Designing an antibody Fv against a fission yeast PWWP domain

The target is the PWWP domain of PWWP domain-containing protein 3 from Schizosaccharomyces pombe.

Target sequence, whose residues take no prefix: NGEYVLAKMSSFPWWPARVASQKSIPTEVRERLKRNFRMDNGIFVQFLPSRDYAIISSSNVLPLTVD

Starting Fv, numbered sequentially along its heavy (H:) and light (L:) chains: VH: QVQLVQSGAEVKKPGASVKVSCKASGYTSTGYFINWMRQAPGQGLEWMGWIFVVVGYPTYADKFQGRVTFTLDTSISTAYMELSRLRSDDTAVYYCARVLEETPGYFDYWGQGTLVTVSS VL: DVVMTQSPLSLPVTLGQPASISCRSSQSVLSIMGNNLLHWYLQKPGQSPQLLIYLASNRYSGVPDRFSGSGSGTDFTLKISRVEAEDVGVYYCMQGMYPPPTFGQGTKLEIK

Every structure and binding effect described here is a computer prediction, not a measurement.

Is H:P104Y a neutral change as far as binding goes? No, it is predicted to be beneficial. The proline in CDR-H3 only grazes P49, S50 and R51. Tyrosine packs against R51 and takes over from H:G105 a backbone hydrogen bond to P49, while H:E101 loses its backbone bond to R51. The gain plausibly comes from two things proline lacks, a backbone NH and an aromatic ring. This design becomes the running best.

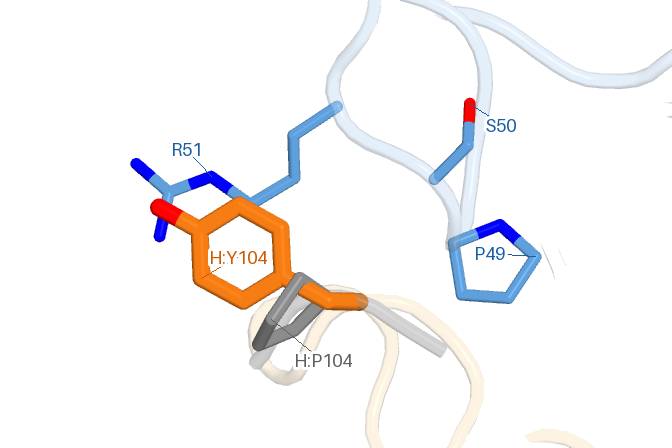
H:P104Y beside P49, S50 and R51, with the old side chain gray, the new one orange and target residues blue. These views use one predicted model apiece and draw its polar contacts as dashes; some don't hold up in repeat predictions, and the text doesn't count them.

Suppose H:V55T and H:Y57F are introduced into CDR-H2. What happens to binding? It is predicted to weaken. H:T55 keeps L64 but lets go of V66, while H:F57 holds L6 and L64 and adds T65 and V66. A polar threonine may suit this greasy patch poorly, though this round alone cannot separate the substitutions. Neither is kept.

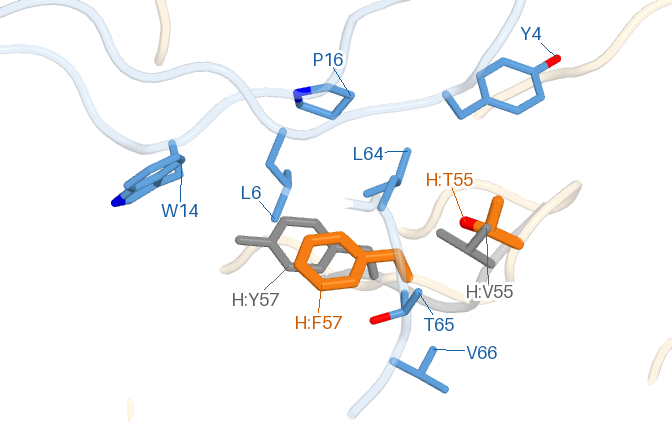
H:Y57F and H:V55T, with target residues including L6, L64, T65 and V66.

Should we prioritize a binder carrying H:L100Y, L:M33I and L:G96Y? There is no particular reason to, as computed binding is about unchanged. In CDR-H3, H:Y100 skims P49 just as leucine does. In CDR-L1, L:I33 keeps V29 and Y53 but loses P26, and in CDR-L3, L:Y96 reaches P49 where glycine only brushes S50. Small gains and losses may cancel, and the running best stands.

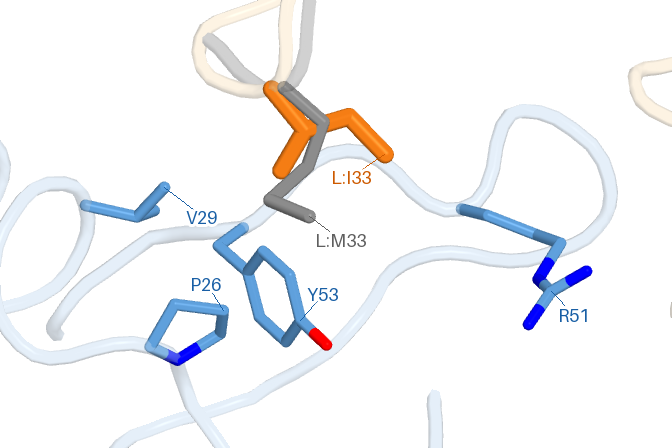
L:M33I with P26, V29, R51 and Y53 of the target.

Does H:Y57F alone make the binder stickier? No, it is modelled as about equally sticky. Either ring rests on L6 and L64, so the hydroxyl seems dispensable, although H:V55 slips off V66. This points to H:V55T, alone or through the pairing, as the likelier cause of the earlier loss. Tyrosine stays.

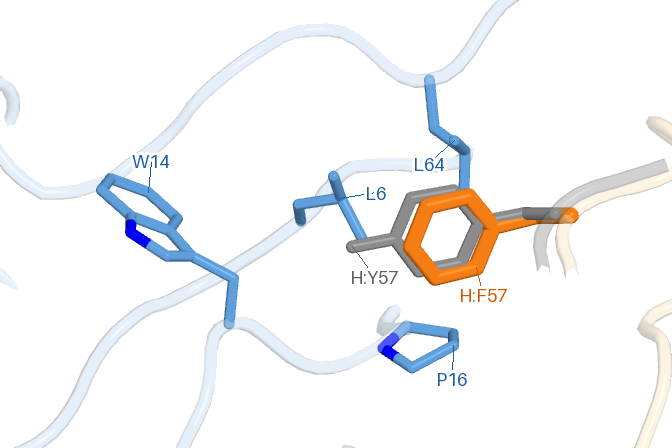
H:Y57F among L6, W14, P16 and L64 of the target.

Does binding rise after H:E101W? No, it is predicted to fall sharply. This CDR-H3 glutamate hydrogen-bonds to Y4, forms a salt bridge with R18 and lies against Y4 and L48. Tryptophan keeps only the packing, and H:E102 takes over the bridge. H:F52 and H:V54 also lose touch with Y4, which suggests that the bulky indole crowds its neighbours. The substitution is dropped.

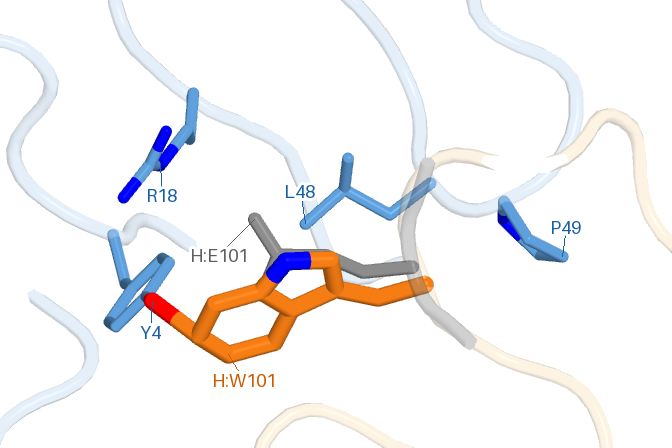
H:E101W with Y4, R18, L48 and P49 of the target.

What does H:V54L do to the interaction? Nothing notable, in the prediction. The longer CDR-H2 side chain keeps Y4 and reaches V66, but H:E101 comes away from L48 and cedes its R18 salt bridge to H:E102. Contacts seem to be reshuffled without a net gain, and valine remains.

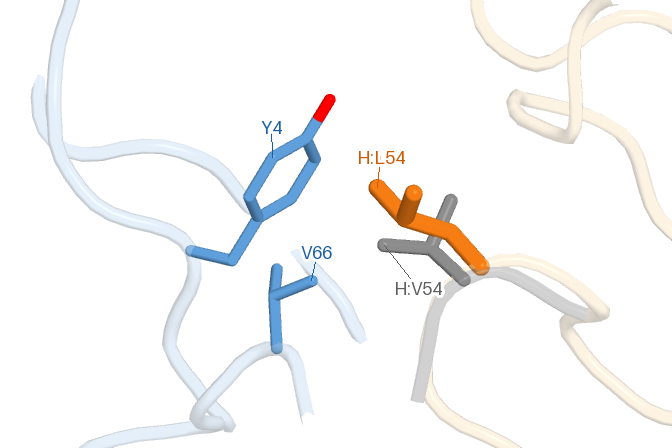
H:V54L next to the target's Y4 and V66.

Is the combination of H:G31H, L:S31T and L:M97K neutral? No, it improves predicted binding. In CDR-H1, glycine scarcely reaches Y4, whereas histidine packs against it and makes a hydrogen bond. In CDR-L1, threonine sits on D52 as serine does. In CDR-L3, lysine turns methionine's simple contact with D52 into a salt bridge. Either new polar interaction could help, but this round isolates neither. All three substitutions enter the running best.

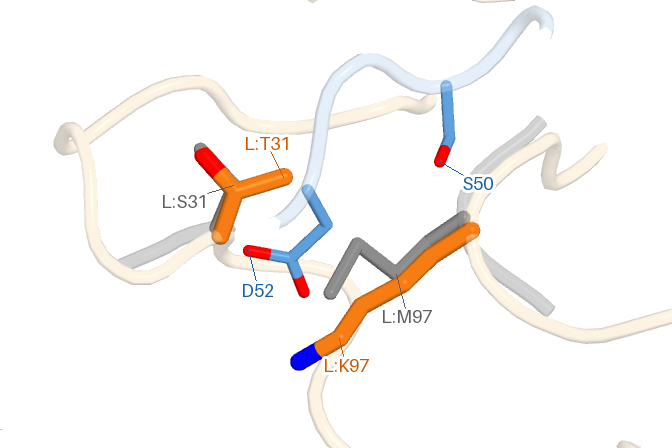
L:M97K and L:S31T near the target's S50 and D52.

Suppose we introduce H:V99T and L:L30V. How does binding respond? It is expected to improve slightly. In CDR-H3, threonine leans on P49 like the similarly shaped valine, and neither residue at L:30, in CDR-L1, has a lasting target contact. Elsewhere, H:W50 gains P16 and H:Y104 gains a hydrogen bond to R51, so the benefit may be indirect. Both substitutions are carried forward.

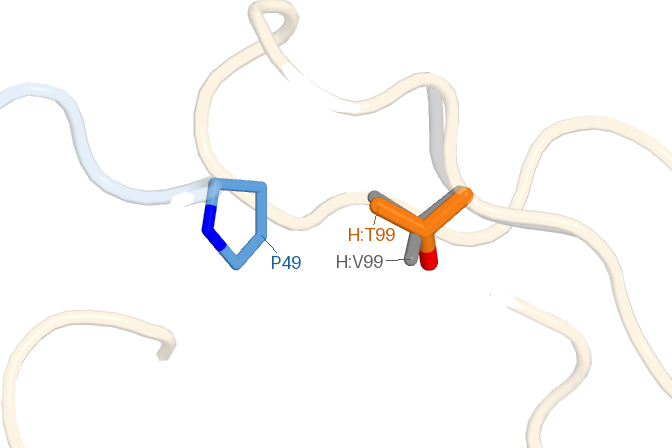
H:V99T beside the target's P49.

Does a binder with H:G56R and H:T103G deserve priority? Yes, modestly, since computed binding rises slightly. Where the CDR-H2 glycine makes no stable contact, arginine lies against D67 and pairs with its negative charge. In CDR-H3, H:103 hardly meets P49 either way, while neighbouring H:E102 trades a backbone hydrogen bond to R51 for packing. The new charge or a more flexible loop might contribute, and both substitutions join the running best.

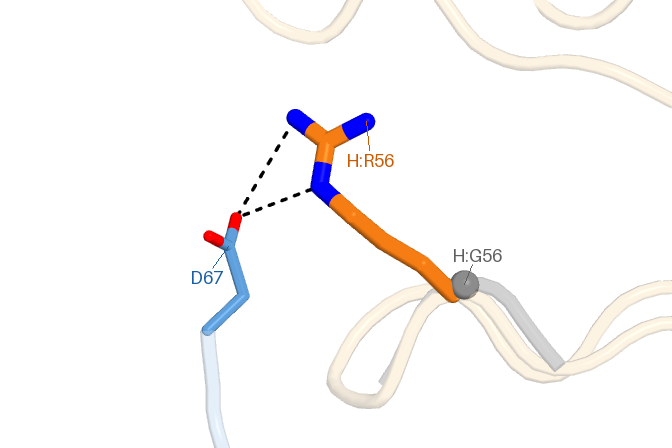
H:G56R beside the target's D67.

Do H:R56G and L:K97L make the binder stickier? No, it is predicted to be about as sticky as before. Glycine gives up D67 entirely, and leucine touches D52 without pairing with its charge. These salt bridges therefore look dispensable, perhaps because water competes well for such charges, and we should hesitate to credit them with the earlier gains. The running best keeps arginine and lysine.

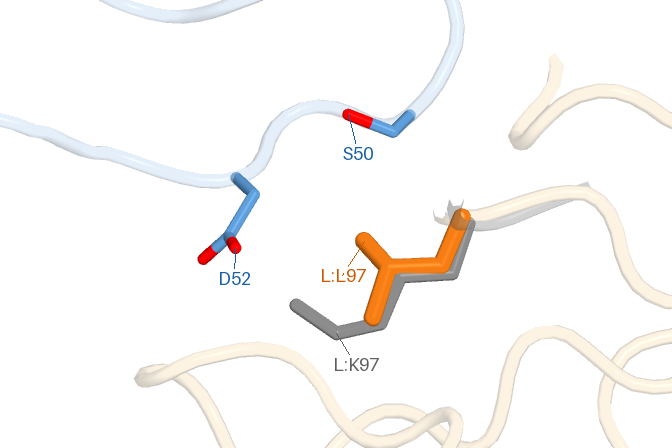
L:K97L with the target's S50 and D52.

Does binding rise after L:G96A? No, the prediction stays flat. Alanine, like glycine, only brushes S50 from CDR-L3, so its methyl group appears to find nothing useful. L:K97 loses its bridge to D52, again at no evident cost. Glycine is retained.

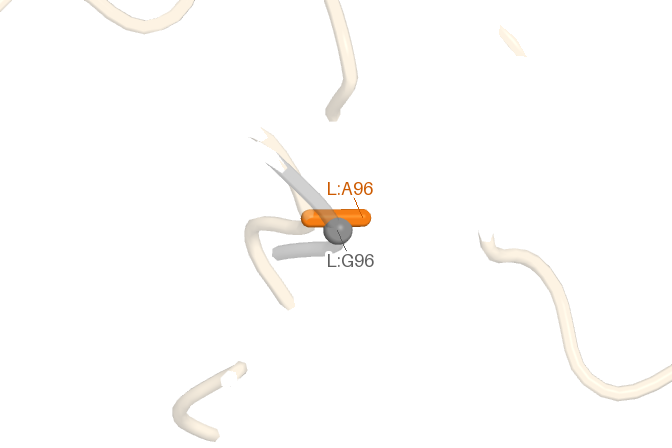
L:G96A, with no target residue near enough to be drawn.

What do H:G103S and H:Y104H do to the interaction? They loosen it slightly in the model. Serine remains at the fringe of P49. Histidine preserves tyrosine's interactions with P49 and R51 and even adds a hydrogen bond to the backbone of S50, so the local contacts do not explain the decline. Farther off, H:V55 loses T65 and L:Y98 loses F12, which may matter. Neither substitution is kept.

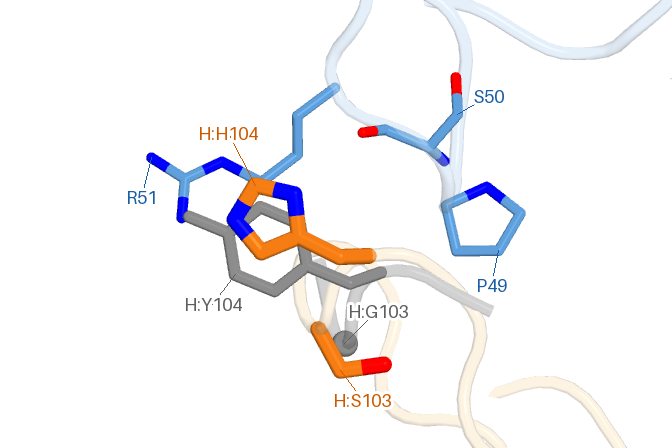
H:Y104H and H:G103S alongside the target's P49, S50 and R51.

Is pairing H:W50F with H:E101Y neutral for binding? Yes, it is predicted to be about neutral. In CDR-H2, phenylalanine keeps W15 and P49 and adds P16. H:Y101 still rests on Y4 but loses the hydrogen bond to it, the L48 contact and the R18 bridge, which passes to H:E102. Glutamate is thus replaceable in this setting. Tyrosine may fare better than tryptophan because its neighbours stay on Y4, or H:W50F may offset a loss. The running best is unchanged.

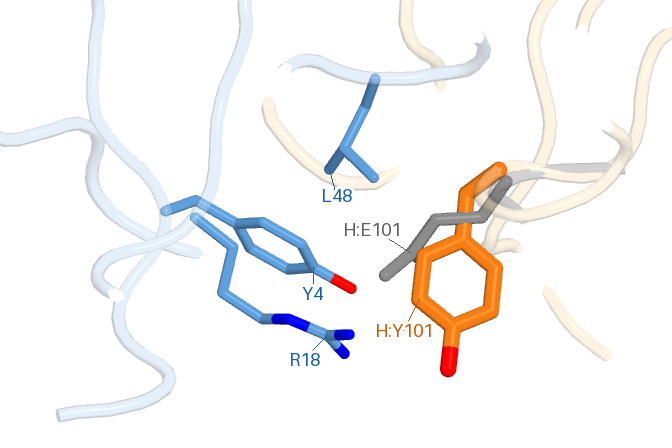
H:E101Y with the target's Y4, R18 and L48.

Suppose H:V54P and H:G103T go in together. What becomes of binding? Little change is expected. Proline keeps valine's contact with Y4 but not its backbone hydrogen bond to D67, and H:R56 stops packing there, another hint that D67 matters little. Threonine at H:103 just skims P49, as glycine does. Neither substitution is adopted.

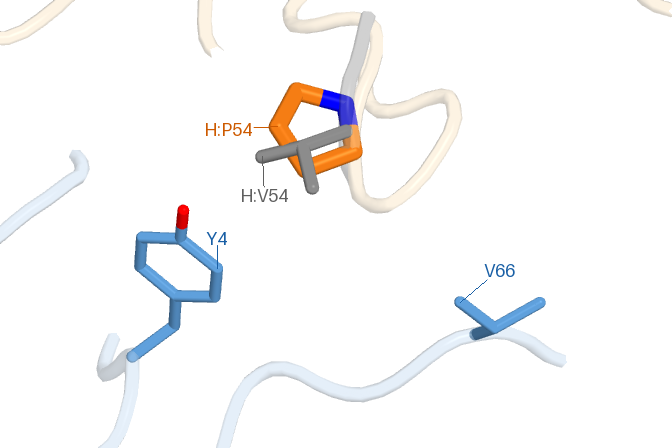
H:V54P near the target's Y4 and V66.

Should we prioritize H:F52I with L:M33E? No, this pair moves down the list, because predicted binding falls. The CDR-H2 phenylalanine spans Y4, P16 and L48, while the smaller isoleucine reaches only P16. In CDR-L1, glutamate loses P26 and puts a charge against the largely nonpolar V29 and Y53. Either substitution could account for the decline, and both are discarded.

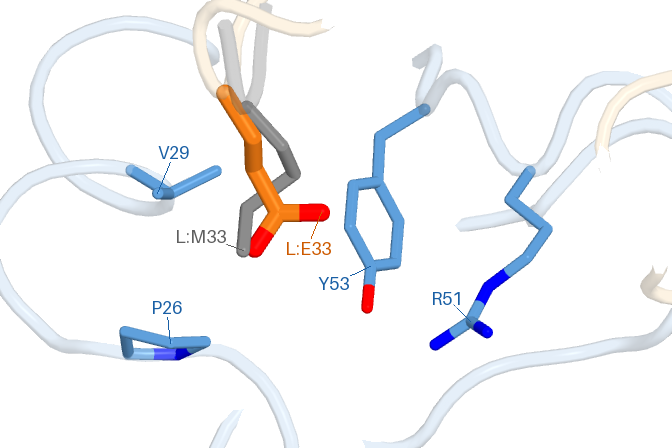
L:M33E with the target's P26, V29, R51 and Y53.

The overall best design carries H:G31H, H:G56R, H:V99T, H:T103G, H:P104Y, L:L30V, L:S31T and L:M97K. It is predicted to bind far better than the start, and its interface is modelled with confidence.

Final sequence: VH: QVQLVQSGAEVKKPGASVKVSCKASGYTSTHYFINWMRQAPGQGLEWMGWIFVVVRYPTYADKFQGRVTFTLDTSISTAYMELSRLRSDDTAVYYCARTLEEGYGYFDYWGQGTLVTVSS VL: DVVMTQSPLSLPVTLGQPASISCRSSQSVVTIMGNNLLHWYLQKPGQSPQLLIYLASNRYSGVPDRFSGSGSGTDFTLKISRVEAEDVGVYYCMQGKYPPPTFGQGTKLEIK

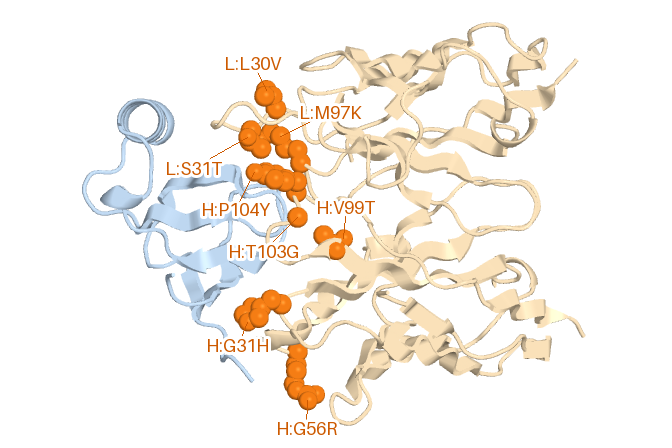
The whole final complex, with the target pale blue, the binder pale orange and side chains that differ from the start as orange spheres.

What, then, does this target want? The predictions favor aromatic side chains over W15, P16, L48 and P49, supplied by H:F33, H:W50 and H:F52. They favor tyrosine at H:104, bonded through its backbone to P49 and lying against R51, the only gain traced to a single substitution. Around Y4, the best design combines packing from H:F52 and H:V54 with hydrogen bonds from H:H31 and H:E101.

Largely nonpolar side chains appear to suit the flanks: H:V55 and a ring at H:57 by L64, L:I32 and L:M33 by V29 and Y53, and L:Y98 and L:P99 by F12. Salt bridges to D52 and D67 seem optional. The predictions argue most strongly against tryptophan at H:101. With less certainty, because these came in pairs, they also discourage a polar residue at H:55, a smaller one at H:52, a negative charge at L:33 and, mildly, serine at H:103 with histidine at H:104.